# Nanobody variants against an HMA domain-containing protein

The target is an HMA domain-containing protein from Micrococcaceae.

Target sequence: MTTHASPASLAAPADDRQDWQTRVLSVPGLDGAAPIGGGCCAIAADDAVREELESWPGITVENIDSAAEIVTVRLQRGESGRLADAVEAVRDLGFPGAGATTL

Starting nanobody, numbered sequentially along the chain: QVQLQESGGGLVQPGGSLRLSCAASGSISGLLVLGWYRQAPGKQREQVATIYGTSYTEYADSVKGRFTISRDNAKNTVYLQMNSLKPEDTAVYYCNAERFGSGDEVETSWGQGTQVTVSS

Folding the sequences together gives this model.
Amino acid sequence: MTTHASPASLAAPADDRQDWQTRVLSVPGLDGAAPIGGGCCAIAADDAVREELESWPGITVENIDSAAEIVTVRLQRGESGRLADAVEAVRDLGFPGAGATTL
Amino acid sequence: QVQLQESGGGLVQPGGSLRLSCAASGSISGLLVLGWYRQAPGKQREQVATIYGTSYTEYADSVKGRFTISRDNAKNTVYLQMNSLKPEDTAVYYCNAERFGSGDEVETSWGQGTQVTVSS
């Protein structure tokens, strides 16, 4: 398990006072995806995506719907750039078509 | 772009019930986020209920336990069942849908709104 060292002090001002917002990631290829990782220690694709996203401060995975190929997250308001970086990491994990809502 | 049409609004007494419907004029295949928002006079539009994908739902605290969102994909329709209505639920209710377009574009559709008034 790898933890990113994202500094919380770069978060938007008044984060604790702002609503958390729900965002949706589309992860094409998640439905029926093979386990991720090598050798004896591969993990389910859903778990790999969750671990990657939750390694980013201010991002919590609320739900993974593999059949719809979406992941629902909670994001501190003002962290859209952090979500974009996390999505890029999901693409690198093996889901190059991954994207997130911008609204 | 999917066009959305709300119906089912009206005048109702406190404690009453209404069911709002949101009919989509195009295919709802790929509509991954469907929801209801409301806007009372002088207030910002607020989320009421959202369904993400097939079954994950989210509700505003003020409506939890009273309102239920559902989708019927065969009818291309999203519903909001509103029970135990209160005067503070008075607002114009809007249906919303999002889907992913090409690239990272999100396509958002809004209905025109239906008025719900809770008053004796």
């Amino acid at each position: 398990m790898t933890t990113h060292a994202s500094p919380a002090s770069l978060a938007a001002p008044a984060d604790d006072r702002q609503d958390w917002q729900t965002r949706v990631l589309s992860v094409p290829g998640l439905d029926g995806a093979a386990p991720i990782g090598g050798g004896c220690c591969a993990i389910a694709a859903d778990d790999a995506v969750r671990e990657e996203l939750e390694s980013w401060p201010g991002i919590t995975v609320e739900n993974i719907d593999s059949a719809a190929e979406i992941v629902t997250v909670r994001l501190q308001r003002g962290e859209s750039g952090r979500l974009a970086d996390a999505v890029e990491a999901v693409r690198d994990l093996g889901f190059p078509g991954a994207g997130a809502t911008t609204l | 772009q999917v066009q959305l049409q709300e119906s089912g609004g009206g005048l109702v007494q406190p404690g009453g019930s209404l069911r709002l419907s949101c009919a989509a004029s195009g295919s709802i295949s790929g509509l991954l986020v469907l929801g209801w928002y409301r806007q009372a006079p002088g207030k910002q539009r607020e989320q009421v209920a959202t369904i993400y994908g097939t079954s994950y739902t989210e509700y505003a605290d003020s409506v939890k336990g009273r309102f239920t969102i559902s989708r019927d994909n065969a009818k291309n329709t999203v519903y909001l069942q509103m029970n135990s209505l209160k005067p503070e639920d008075t607002a114009v209710y809007y249906c919303n849908a999002e889907r992913f377009g090409s690239g990272d574009e999100v396509e958002t559709s809004w209905g025109q709104g239906t008025q719900v008034t809770v008053s004796s």

All structures and binding outcomes here are predictions, untested by experiment.

## Charged contacts and the target's strands

The first variant changes the binder's glutamate 58 to tryptophan and aspartate 104 to arginine. Glu58 hydrogen-bonds to target Thr22 and forms a salt bridge with Arg74, while Asp104 pairs with target Arg91. The modelled interaction gets weaker, and no reliable pose emerges. Removing both acidic partners of these arginines is a plausible cause.

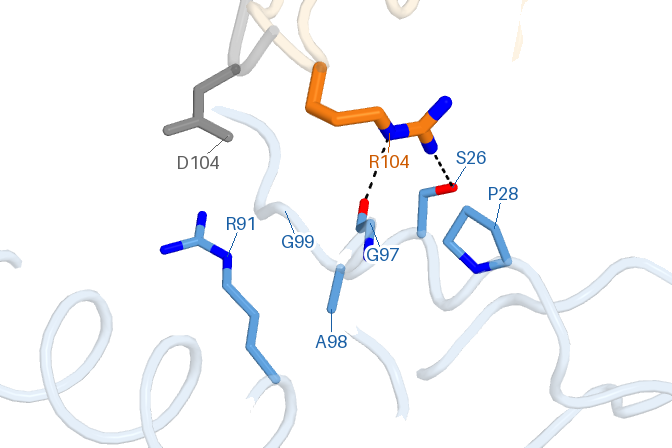
Aspartate 104 to arginine near target Arg91 and Gly97, with old side chains gray, new ones orange and target residues blue. In every panel, a dashed line is a polar contact in that particular model; some don't hold up in repeat predictions, and the text doesn't count them.

Again from the starting design, tyrosine 52 goes to aspartate. The CDR2 ring rests on target Thr22, Val24 and Thr72. This variant is a poorer predicted binder, with no dependable placement. A short, charged side chain probably cannot cover this uncharged strand surface.

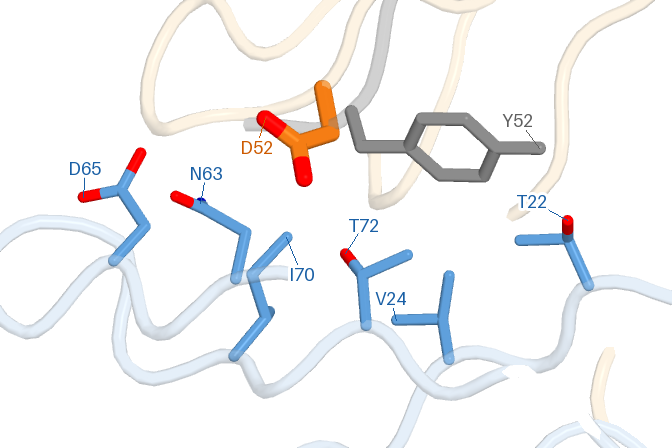
Tyrosine 52 to aspartate, overlaid on the earlier pose, with target Thr22, Val24 and Thr72.

## CDR1 and CDR3 contacts

Next come leucine 32 to serine and serine 102 to isoleucine. Leu32 lies against target Ile70, and Ser102 has no lasting contact. The modelled interaction gets much stronger, making this the best design so far.

The pose shifts: Ser32 only grazes Ile70, and Ile102 meets target Pro28. Binder Phe100 trades target Ala100 for Ile70, while binder Gly103 and Asp104 hydrogen-bond to the backbone of target Gly97 and Ala100, respectively. A new hydrophobic anchor may seat CDR3 better, though either substitution could be responsible.

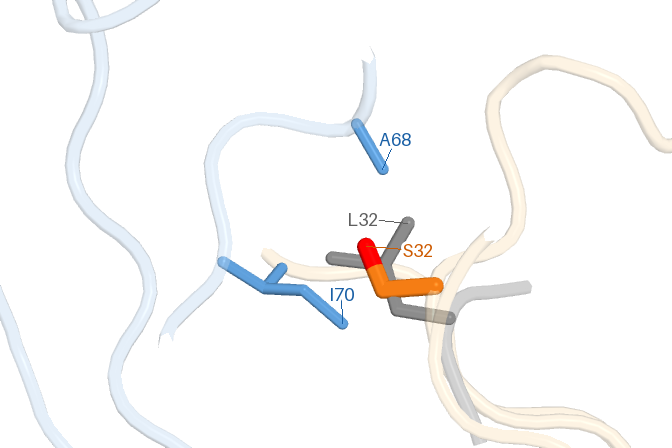
Leucine 32 to serine beside target Ala68 and Ile70.

Glutamate 98, which sits against target Leu103, now becomes asparagine. The result is a better predicted binder and is carried forward. Asn98 keeps that contact, and a neutral amide probably suits a hydrophobic neighbor better than a charge does. Binder Asp104 loses its salt bridge to target Arg91, so that pair appears dispensable.

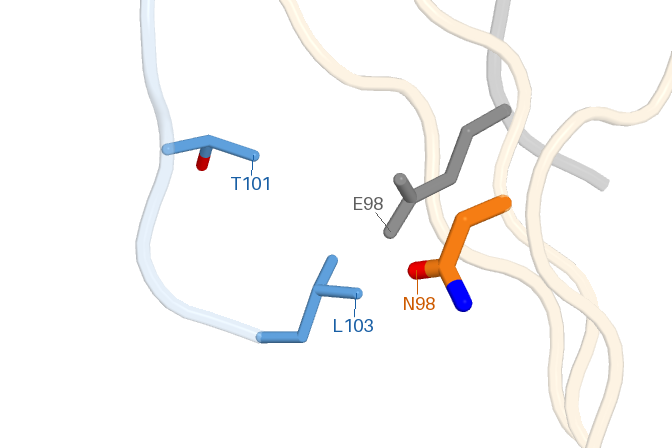
Glutamate 98 to asparagine near target Thr101 and Leu103.

## Around CDR2

Tyrosine 52 to valine is paired with tyrosine 59 to phenylalanine. Tyr52 spans target Thr22, Val24 and Thr72, whereas Tyr59 has no steady partner. The modelled interaction weakens. Val52 reaches only Val24, and Phe59 gains no contact. As the pose shifts, binder Val33 leaves Val24 and binder Tyr56 loses its hydrogen bond to target Glu62. The smaller residue at 52 is the likelier cause.

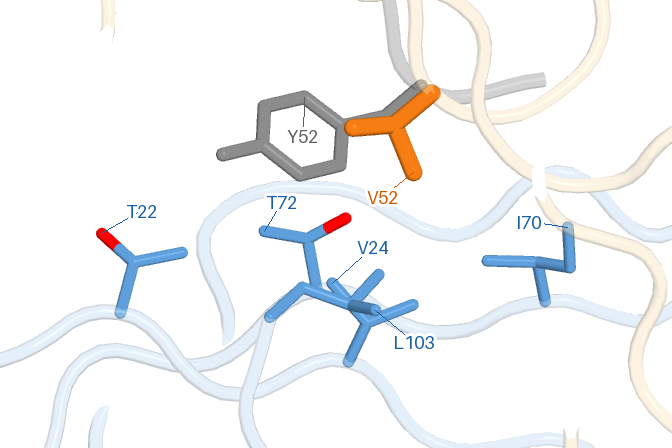
Tyrosine 52 to valine with target Thr22, Val24 and Thr72.

The next variant takes serine 32 to threonine, tyrosine 52 to leucine and glycine 103 to arginine. Ser32 brushes target Ile70, Tyr52 covers its strand patch, and Gly103 bonds backbone to backbone with target Gly97. Together they give a poorer predicted binder.

Thr32 leans on Ile70, and Arg103 keeps the backbone bond but approaches the like charge of target Arg91. Leu52 only skims the strands, while binder Val33 and Tyr56 lose packing against target Val24 and Glu62, respectively. Leucine may be an inadequate replacement for the broad ring.

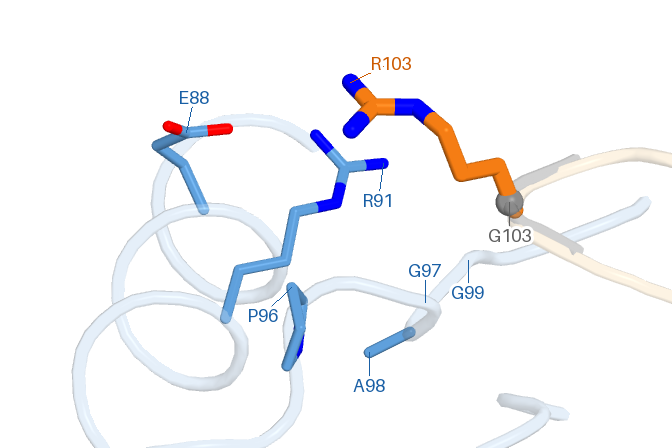
Glycine 103 to arginine near target Arg91 and Gly97.

Serine 32 to asparagine comes with threonine 54 to serine. Ser32 lightly touches target Ile70, and Thr54 hydrogen-bonds to target Asp65 through both backbone and side chain. The modelled interaction is essentially unchanged, and neither substitution is kept. Ser54 preserves both bonds, suggesting that the hydroxyl matters more than the methyl. Asn32 meets Ile70 and bonds to target Ala68's backbone, while binder Val33 loses target Val24.

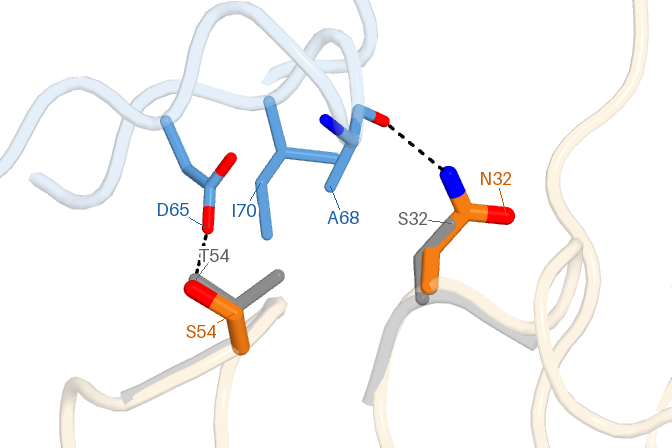
Threonine 54 to serine and serine 32 to asparagine, with target Asp65, Ala68 and Ile70.

## The loops across the strand surface

Glycine 30 to serine, phenylalanine 100 to leucine and glutamate 105 to tyrosine arrive together. Of the old residues, only Phe100 has steady contacts, with target Val24, Ser26, Ile70, Thr101 and Leu103. This is a better predicted binder and becomes the best design so far.

Leu100 retains Val24, Ser26 and Thr101, Tyr105 grazes Thr101, and Ser30 finds no partner. Binder Gly101 gains a backbone hydrogen bond to Ser26 and binder Val106 reaches Leu103, although Asp104 loses its bond to target Ala100. The smaller leucine may let CDR3 settle closer, but its effect is not isolated.

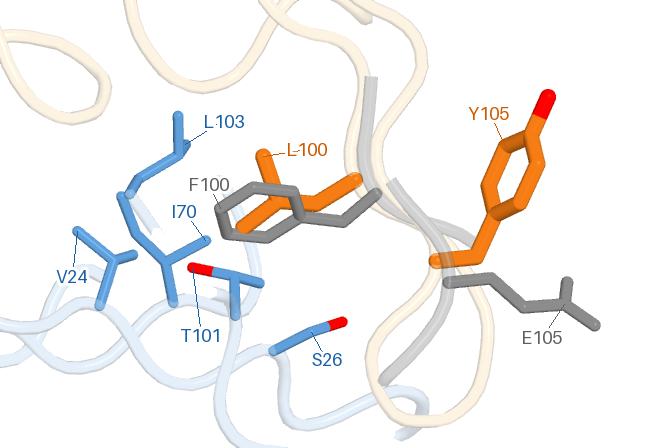
Phenylalanine 100 to leucine and glutamate 105 to tyrosine, with target Val24, Ser26 and Thr101.

In CDR2, tyrosine 52 goes to threonine and glycine 53 to lysine. Tyr52 holds its usual strand contacts, while Gly53 sits lightly against target Asp65, Ala68 and Ile70. The modelled interaction gets far weaker, leaving no trustworthy pose. Losing the ring and crowding the neighboring position could both contribute.

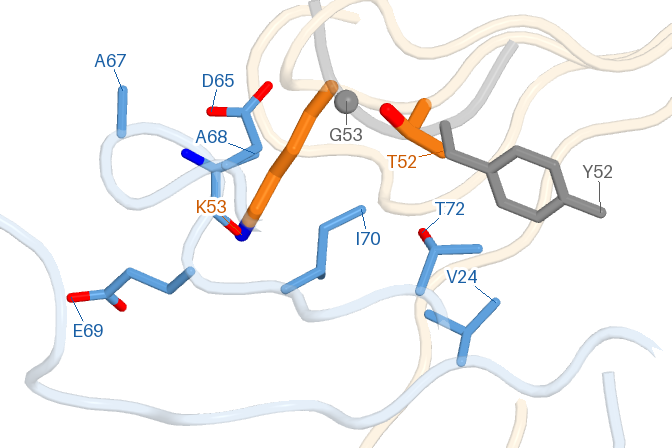
Tyrosine 52 to threonine and glycine 53 to lysine, overlaid on the earlier pose, with target Val24, Asp65 and Ile70.

Another variant changes valine 33 to serine and tyrosine 105 to phenylalanine. Val33 nestles against target Val24 and Leu103, and Tyr105 has only slight contact with target Thr101. It is a much poorer predicted binder and cannot be placed reliably. Putting polar serine against two hydrophobic side chains seems the likelier problem.

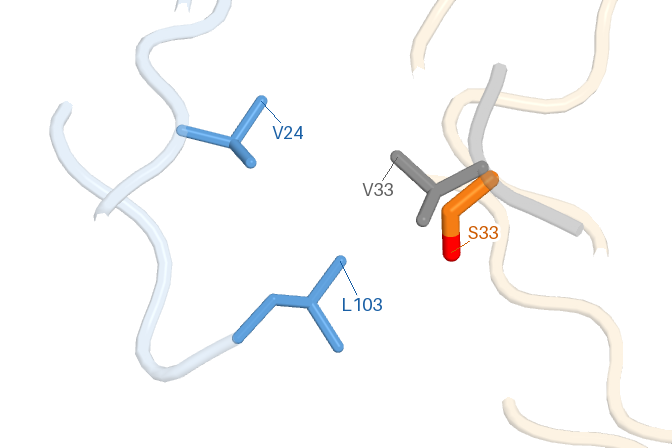
Valine 33 to serine, overlaid on the earlier pose, with target Val24 and Leu103.

## The tip of CDR3

Glycine 103 to asparagine is combined with aspartate 104 to glycine. Gly103 makes the backbone bond to target Gly97, and Asp104 skims target Gly99, Ala100 and Thr101. The modelled interaction stays about level, and the pair is not adopted. Asn103 keeps the bond and Gly104 touches the loop only lightly, so these side chains seem to matter little. Binder Val33 and Tyr52 lose target Val24 and Thr72, respectively.

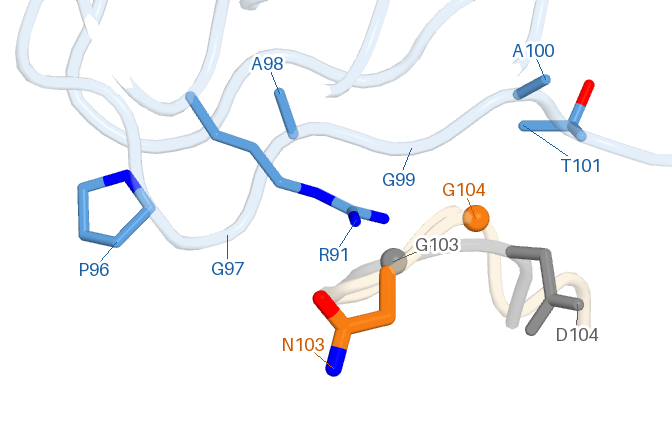
Glycine 103 to asparagine and aspartate 104 to glycine, with target Gly97, Gly99 and Ala100.

Glycine 103, still bonded to target Gly97, now goes to arginine alone. The variant is a comparable predicted binder, and glycine stays. Arg103 keeps that bond, adds one to target Pro96's backbone and lies against Arg91, where repulsion may offset the gains. This points to position 52 or 32 as the trouble in the earlier variant containing Arg103.

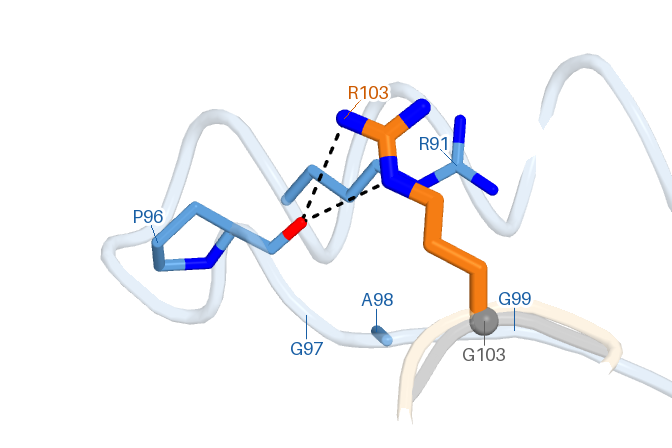
Glycine 103 to arginine with target Arg91, Pro96 and Gly97.

## Contacts around target Ile70 and Asp65

The next substitutions restore starting residues: serine 32 to leucine, asparagine 98 to glutamate and isoleucine 102 to serine. Ser32 brushes target Ala68 and Ile70, Asn98 contacts target Leu103, and Ile102 rests on target Pro28. The modelled interaction weakens sharply.

In the shifted pose, Leu32 meets Ile70, Glu98 only grazes target Thr101, and Ser102 has no steady partner. Binder Asp104 regains target Arg91, but Val33 leaves Leu103, and binder Gly101 and Gly103 lose their backbone bonds. The replaced residues probably help seat CDR3 as a group.

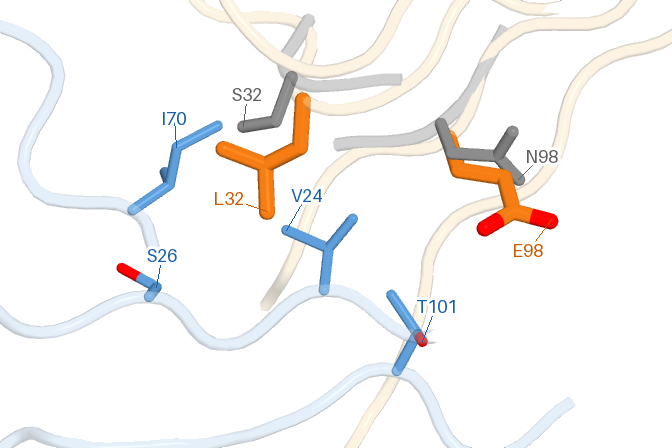
Serine 32 to leucine and asparagine 98 to glutamate, with the old binder overlaid on the new pose, near target Ile70 and Thr101.

Glycine 53, close to target Asp65, Ala68 and Ile70, becomes asparagine. This single substitution gives a far poorer predicted binder with no reliable pose. There may be no room for a side chain, or the turn may need glycine's flexibility.

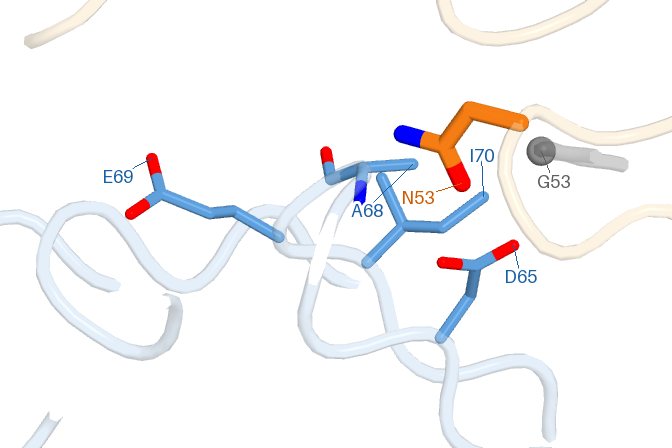
Glycine 53 to asparagine, overlaid on the earlier pose, with target Asp65, Ala68 and Ile70.

Serine 32 to tyrosine joins leucine 100 to phenylalanine and valine 106 to alanine. Ser32 grazes target Ala68 and Ile70, Leu100 covers target Val24, Ser26 and Thr101, and Val106 touches target Thr101 and Leu103. The modelled interaction gets much weaker, and the placement is uncertain. Phe100 was accommodated earlier, so crowding from Tyr32 or lost packing at 106 may matter more.

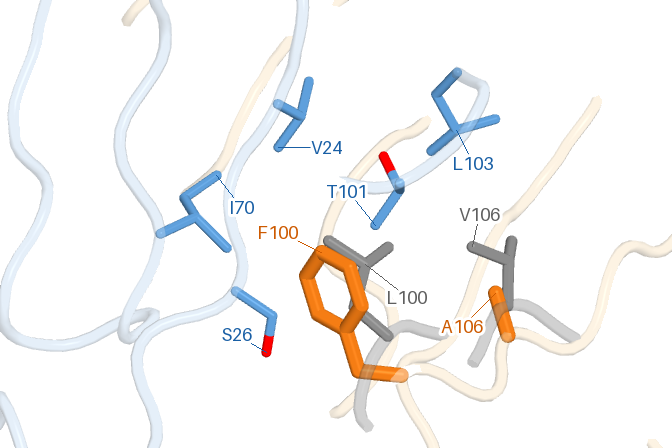
Leucine 100 to phenylalanine and valine 106 to alanine, overlaid on the earlier pose, with target Val24, Thr101 and Leu103.

Threonine 54, hydrogen-bonded to target Asp65 by backbone and side chain, changes to lysine. The outcome is a much poorer predicted binder without a dependable pose. Despite its complementary charge, lysine probably cannot reproduce the short-range bonding that threonine and serine offer.

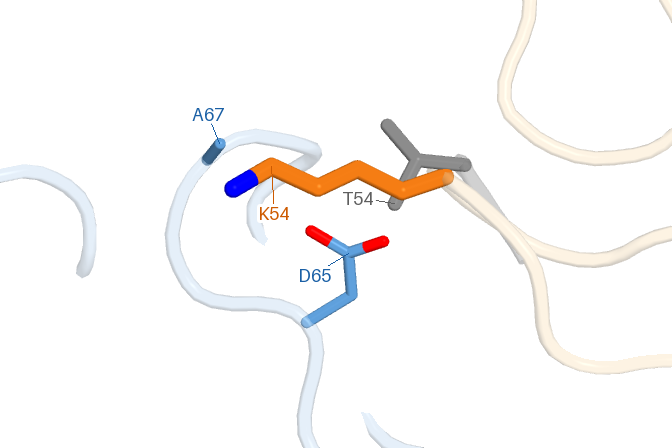
Threonine 54 to lysine, overlaid on the earlier pose, with target Asp65 and Ala67.

## What this target wants

The best design overall carries Ser30, Ser32, Asn98, Leu100, Ile102 and Tyr105. It is a far better predicted binder than the start, with a confidently modelled interface.

Final sequence: QVQLQESGGGLVQPGGSLRLSCAASGSISSLSVLGWYRQAPGKQREQVATIYGTSYTEYADSVKGRFTISRDNAKNTVYLQMNSLKPEDTAVYYCNANRLGIGDYVETSWGQGTQVTVSS

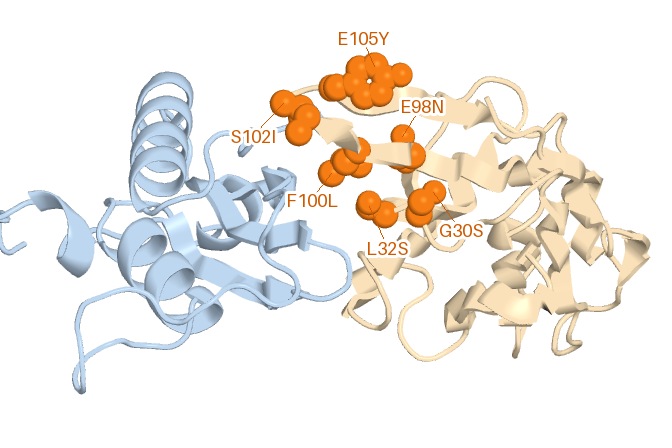
The final complex, with the target pale blue, the binder pale orange and substituted side chains as orange spheres.

In CDR2, the predictions favor Tyr52 over the target's Thr22, Val24 and Thr72, glycine at 53, and a small hydroxyl residue at 54 for target Asp65. Binder Tyr56 and Glu58 supply polar contacts to target Glu62 and Arg74, respectively, though neither is varied alone.

Elsewhere they favor hydrophobic binder residues at 33, 100 and 106 over the target's Val24, Thr101 and Leu103 patch, with Ile102 on target Pro28. Neutral asparagine suits binder position 98, and a small polar residue suits 32. The backbone at binder positions 101 and 103 bonds to target Ser26 and Gly97, while the side chains at 103 and 104 tolerate change.

The predictions argue against shrinking Tyr52, adding a side chain at 53 or placing lysine at 54, and less firmly against a polar residue at 33 or bulk at 32. They give no reason to preserve the salt bridge to target Arg91 at the expense of CDR3's fit.